User: The target is a bacterial Roadblock/LAMTOR2 domain-containing protein: MTINTAKLESILQNFVTGASDVQGAALVSPDGLPLASSLPGEMDEERVSAMSAAMLSLGERIGSELARGFLDRIFVEGDQGYGILTNCGEYAVLLVLASKAAKQGVLMLEIKRVIPELKAALN

The starting binder is a nanobody: QLQLVESGGGLVQAGGSMRLSCAASGSIIDQTMGWHRQAPGKQRELVAAIAGSITTYDDSVKGRFTISRDNTKNTVYLQMNSLKVEDTAVYYCARLFMGGSGVAYWGQGTQVTVSS

In silico complex, binder last:
């Protein structure tokens, strides 16, 4: 698999600027390897990627150990915004950071629309 | 780094039974595990998955195959009954994520051949 980082980052940058109330996005391998990102300048891509992988691992554990079944997505809601982790193809997950102003239904639609573009660029 | 080693494949008559095993090099207790298969000239397809006590199966094997695991042996099993010639494939153990939409680690595969 050959990864075109520039193309992935372009897609993510357009997603962040074009989607309502999205503040950042990162494409991460399940083991925490950063693949591409569009994050606020103060956020460390490697640290965000490691946190995404840790979150994925715990979510899988909750699904398994607590009989919630197969993980679909992880949704973190804080008083300043949301973090959403969802699948993005066979070898990647997408983390999306959104402001508290985001309408969850609209946000999920915007995420659904960007996933095929990212998958195509991942080959 | 998790390593997965499949065993138990081979030649079996149609209508027969076979049990595949997948030994993991580390703990699988909190992991989603599964079996894929790839028939000659076909794409690799998910056959069965297990997360805790929850299982899912492809429609073509439902009622005939059973996925299970032994957490004390770090081993995942696929019990295959009422085998059909179309079940002939290389079977791969995998650690899955996001309900099997993604695969973090693949095993080497074991051949299952069902003769008529």
């Amino acid at each position: 698999m050959t990864i075109n980082t520039a193309k992935l980052e372009s897609i993510l940058q357009n997603f962040v600027t074009g989607a309502s109330d999205v503040q950042g996005a990162a494409l991460v391998s399940p083991d925490g390897l950063p693949l591409a990102s569009s994050l606020p300048g103060e956020m460390d891509e490697e640290r965000v990627s490691a946190m995404s992988a840790a979150m994925l691992s715990l979510g899988e554990r909750i699904g398994s150990e607590l009989a919630r079944g197969f993980l679909d997505r992880i949704f973190v809601e804080g008083d300043q915004g949301y973090g959403i982790l969802t699948n993005c193809g066979e070898y990647a997950v997408l983390l999306v950071l959104a402001s508290k102003a985001a309408k969850q239904g609209v946000l999920m639609l915007e995420i659904k629309r960007v996933i095929p573009e990212l998958k195509a660029a991942l080959n | 780094q998790l390593q997965l080693v499949e065993s138990g494949g081979g030649l079996v008559q149609a209508g027969g039974s076979m049990r595949l095993s997948c030994a993991a090099s580390g703990s699988i207790i909190d992991q989603t595990m599964g079996w894929h298969r790839q028939a000659p000239g076909k794409q690799r397809e998910l056959v069965a998955a297990i997360a805790g006590s929850i299982t899912t199966y492809d429609d073509s094997v439902k009622g005939r195959f059973t996925i299970s695991r032994d957490n004390t042996k770090n081993t995942v099993y696929l019990q295959m009954n009422s085998l059909k010639v179309e079940d002939t494939a290389v079977y791969y153990c995998a650690r899955l994520f996001m309900g099997g939409s993604g695969v973090a680690y693949w095993g080497q595969g074991t051949q299952v051949t069902v003769s008529s």

Where does it sit?

Reply: It covers a target helix bearing L56, E60, R61, S64 and E65, strand residues including L85 and V93, and loops around P30, F70 and E90. The binder's CDR1 meets the helix, CDR2 gathers around target F70, and CDR3 reaches the strands. Numbering is sequential along each chain, not an antibody scheme. All structures and outcomes here are computed predictions, untested by experiment.

User: What does G102E do in the binder's CDR3?

Reply: G102 only grazes target N87, G89 and E90. With glutamate, predicted binding is weaker, and the mutant has no reliable pose. Crowding or repulsion from target E90 may be responsible.

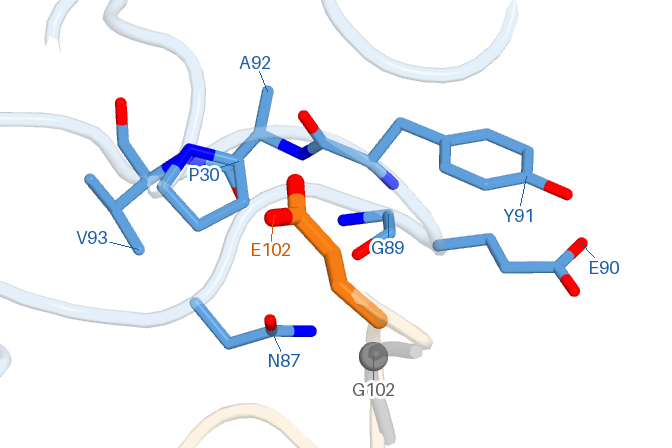
G102E overlaid on the earlier pose near target N87, G89 and E90, with the old residue gray, the new orange and the target blue. Dashes in these pictures mark polar contacts in a single prediction; a bond that most other predictions lack is treated as absent in the text.

User: And D30I in CDR1?

Reply: D30 forms a salt bridge with target R61 but lies near the like-charged E65. Isoleucine is computed to be unfavorable. Its placement is uncertain, though a branched hydrophobic group may suit this charged patch poorly.

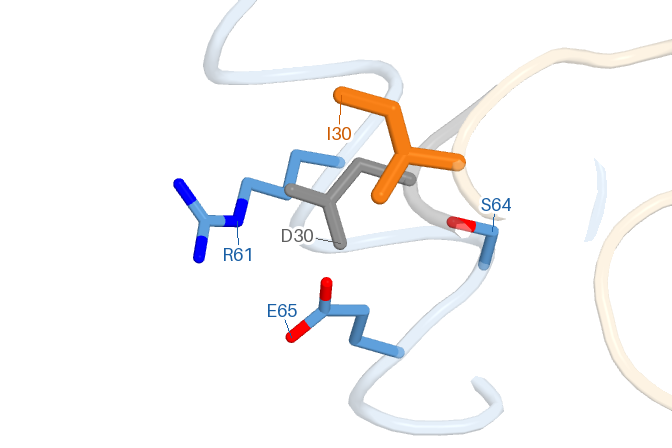
D30I beside target R61, S64 and E65.

User: What about M98L in CDR3?

Reply: M98 nestles against target L56, L71, L85, T86, N87 and V93, and its backbone hydrogen-bonds to E60. Predicted binding weakens, with no dependable pose. Leucine's branching may fit this pocket less well than flexible methionine.

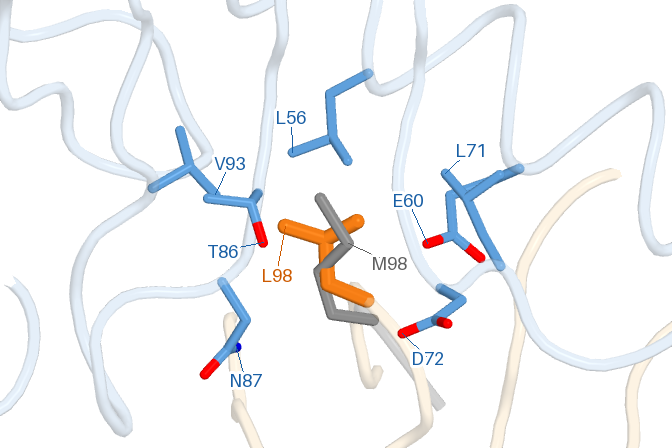
M98L among target L56, L71, N87 and V93.

User: How does A51L fare in CDR2?

Reply: A51 rests against target S64 and F70. The substitution is computed to be unfavorable. The mutant cannot be placed reliably, but leucine may simply need too much room.

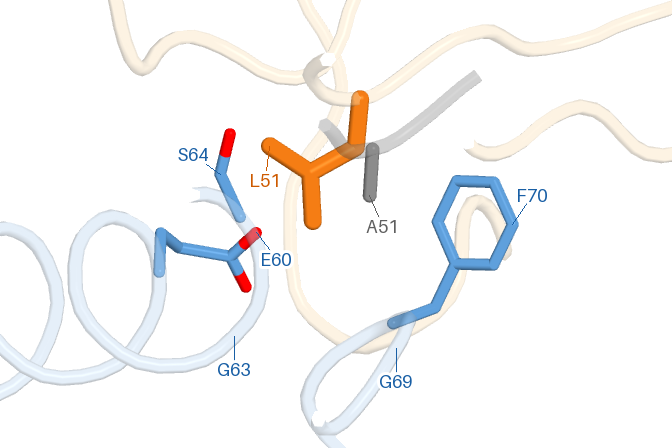
A51L near target S64 and F70.

User: What happens with T56F/M98Q?

Reply: Binder T56, in CDR2, touches target F70, while M98 fills the largely hydrophobic pocket. The pair gives weaker predicted binding and an uncertain pose. Burying a polar amide could be costly, but neither substitution is tested alone.

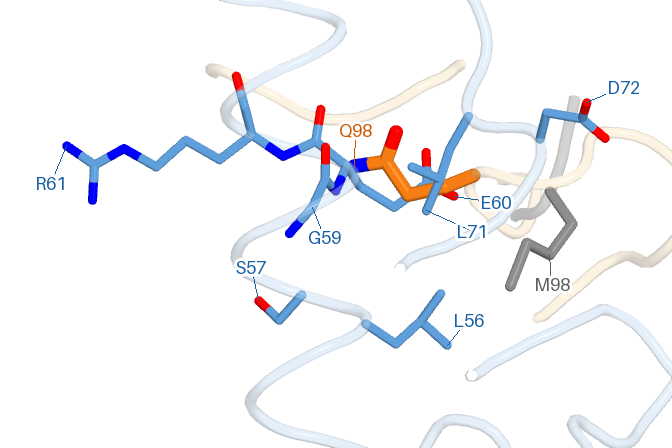
M98Q overlaid on the earlier pose near target L56, E60 and L71.

User: And S101R in CDR3?

Reply: S101 makes only glancing contact with target N87, G89 and E90. Predicted binding is stronger, and this mutant replaces the start as the working design. R101 forms a salt bridge with target D72, hydrogen-bonds to its backbone and lies against N87. Arginine's reach and charge probably explain the gain. Elsewhere, binder R95 gains a salt bridge with target D31, while binder G99 loses its backbone hydrogen bond to target L71.

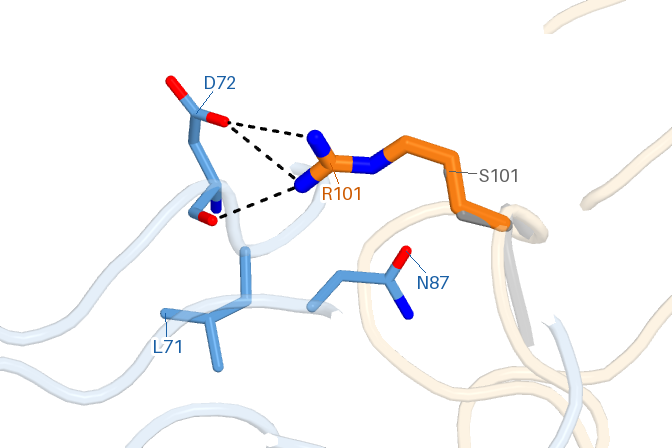
S101R with target L71, D72 and N87.

User: What does T56I do on that background?

Reply: T56 leans on target F70. Isoleucine is computed to be strongly unfavorable, leaving no trustworthy pose. Losing a polar group might matter, but there are no contacts to confirm it.

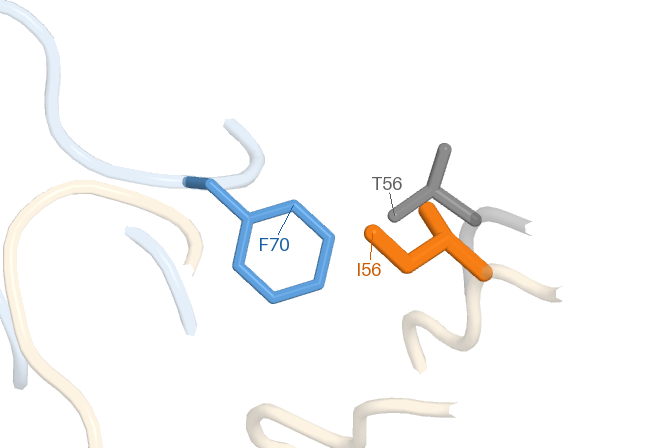
T56I beside target F70.

User: How about T32N in CDR1?

Reply: T32 hydrogen-bonds to target E60 and touches F70. Predicted binding is much weaker, and the geometry is unresolved. Threonine's hydroxyl and methyl may serve those two neighbors in a way that asparagine cannot.

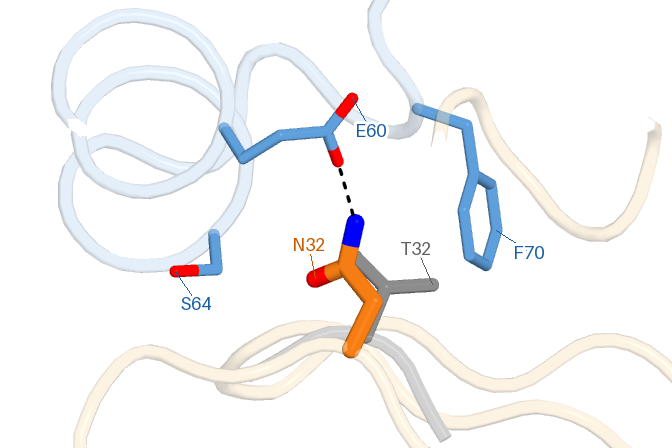
T32N near target E60, S64 and F70.

User: And D30N/F97L?

Reply: D30 pairs with target R61, and F97 in CDR3 lies against target P30, L56, Y91, A92 and V93. Together the substitutions are computed to be highly unfavorable, with no reliable pose. One removes a charge and the other a broad aromatic surface, so either or both could be responsible.

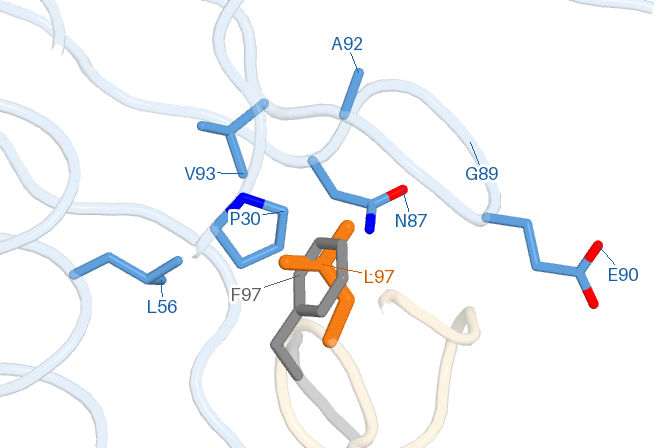
F97L among target P30, L56, A92 and V93.

User: What does T56K do?

Reply: T56's contact is with target F70. With lysine, predicted binding is much stronger, so the working design now carries T56K/S101R. K56 still touches F70, and binder R101 gains a hydrogen bond to the backbone of target L71. Lysine may lay its flexible carbon chain on the ring while keeping its charged tip in water, though the contacts do not fully explain so large a gain.

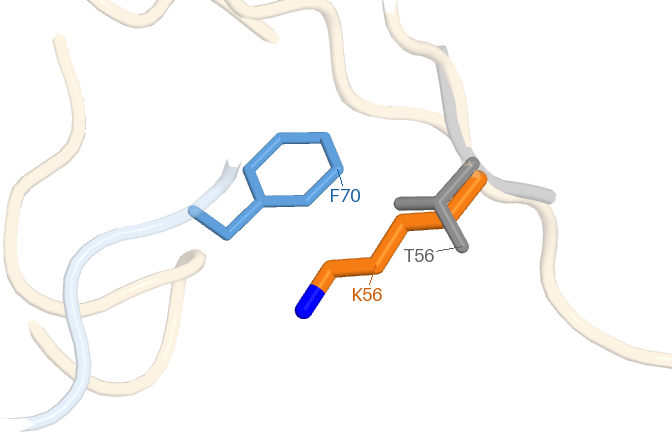
T56K next to target F70.

User: What if that lysine becomes tryptophan, K56W?

Reply: K56 lies against target F70. The swap is computed to be strongly unfavorable. W56 also contacts F70, and binder G99 regains its backbone bond to target L71 while R101 loses its own. Touching F70 seems insufficient: with isoleucine also faring poorly, this position may prefer a polar group.

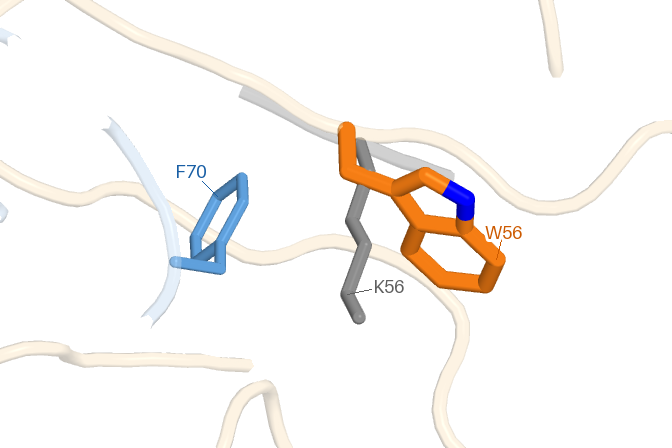
K56W alongside target F70.

User: How does G99L fare in CDR3?

Reply: G99 only brushes target F70 and L71. Predicted binding becomes much weaker. L99 contacts target F70, L71 and D72 and makes a backbone hydrogen bond with L71, but binder R101 loses its bonds to the L71 and D72 backbones. The added bulk probably disturbs a more valuable arginine arrangement.

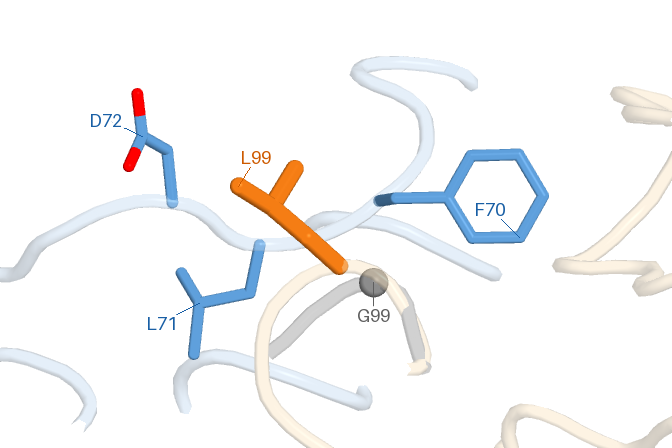
G99L with target F70, L71 and D72.

User: And M98I?

Reply: M98 occupies the pocket lined by target L56, L71 and L85. Isoleucine is computed to be very unfavorable, and its pose is uncertain. Together with the leucine mutant, this suggests that the pocket needs methionine's slender shape as well as its hydrophobicity.

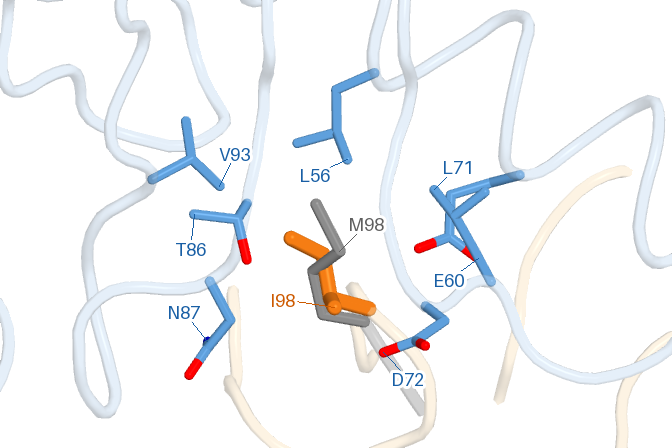
M98I among target L56, L71, N87 and V93.

User: What about V103T in CDR3?

Reply: V103 touches target E90, and their backbones share a hydrogen bond. Predicted binding is essentially unchanged, so the working design keeps valine. T103 retains the bond without the packing, suggesting that the backbone matters more here.

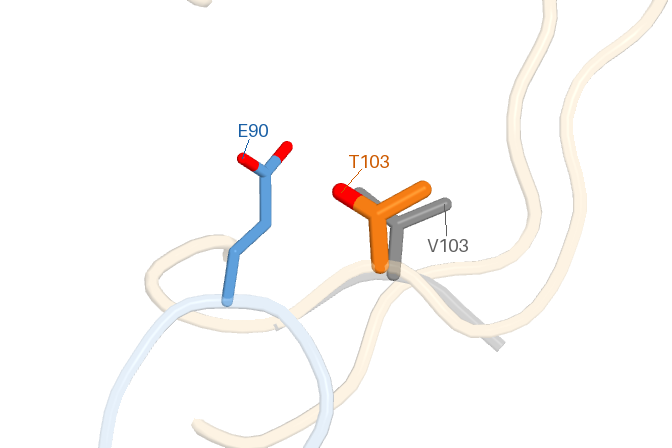
V103T beside target E90.

User: What comes of A51L/G102S?

Reply: A51 touches target F70, while G102 skims target N87, G89 and E90. This mutant has much weaker predicted binding and no dependable pose. A51L was already unfavorable alone and plausibly contributes, but serine's share is unknown.

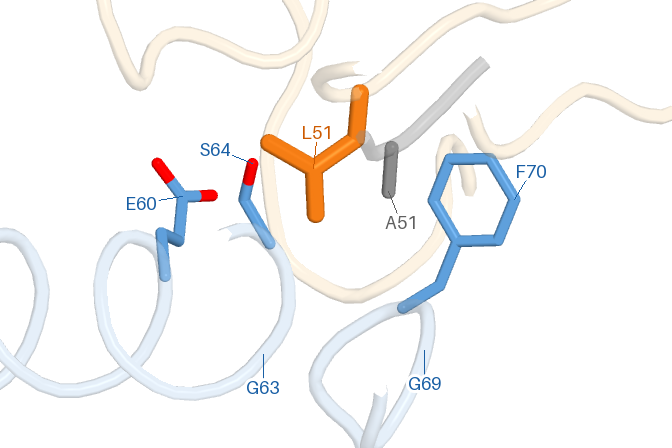
A51L near target S64, G69 and F70.

User: And D30A/A104M?

Reply: D30 salt-bridges to target R61 close to the negative E65, and A104 in CDR3 touches target P30. The pair is computed to be favorable and joins the working design. A30 still contacts R61 and E65, M104 rests on P30, and the backbone of binder I29 gains a hydrogen bond to target S64. Alanine may relieve repulsion without isoleucine's bulk, and methionine may cover the proline better, but their effects cannot be separated.

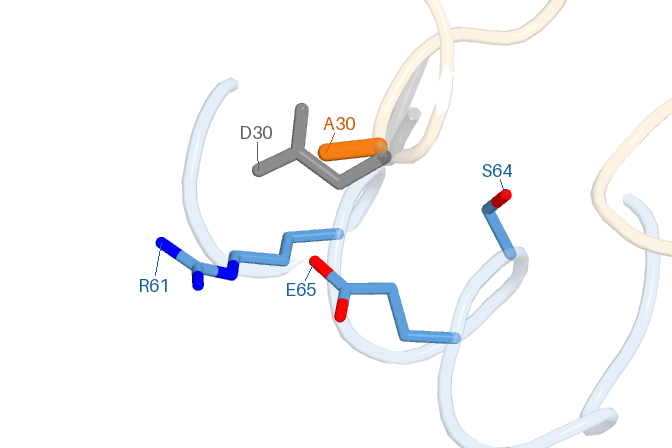
D30A with target R61, S64 and E65.

User: Which design ranks highest overall?

Reply: The one carrying D30A/T56K/S101R/A104M, which has a confidently modelled interface and much stronger predicted binding than the start: QLQLVESGGGLVQAGGSMRLSCAASGSIIAQTMGWHRQAPGKQRELVAAIAGSITKYDDSVKGRFTISRDNTKNTVYLQMNSLKVEDTAVYYCARLFMGGRGVMYWGQGTQVTVSS

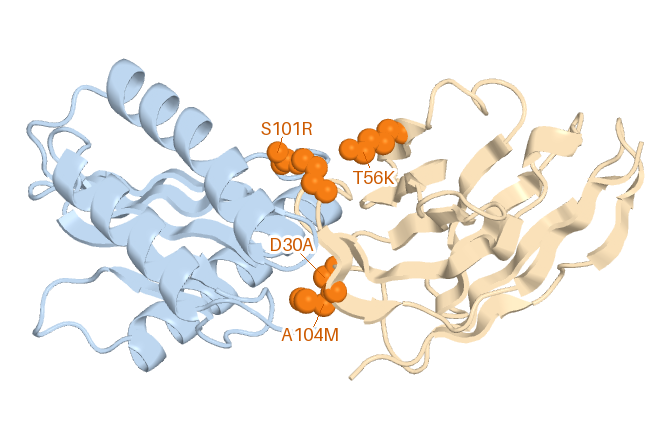
The final complex, with the target pale blue, the binder pale orange and the side chains changed from the start as orange spheres.

User: What does this target want from a binder?

Reply: The predictions favor a hydrophobic center with polar contacts around it. Binder F97 and M98 cover the patch around target L56, with unbranched methionine preferred at 98. Target F70 is surrounded by binder T32, A49, A51, I54 and K56, where the favored choices are threonine at 32 to bond with target E60, a small residue at 51 and lysine at 56. Arginine at binder 101 reaches both the charge of target D72 and the nearby backbone. Binder A30 and M104 are favored as a pair, and position 103 accepts valine or threonine while its backbone bonds to target E90.

In the binder, the predictions argue against leucine at 51 or 99, glutamate at 102, asparagine at 32, isoleucine at 30, branching at 98, and isoleucine or tryptophan at 56. Extra packing appears to be a poor trade when it costs R101 its hydrogen bonds.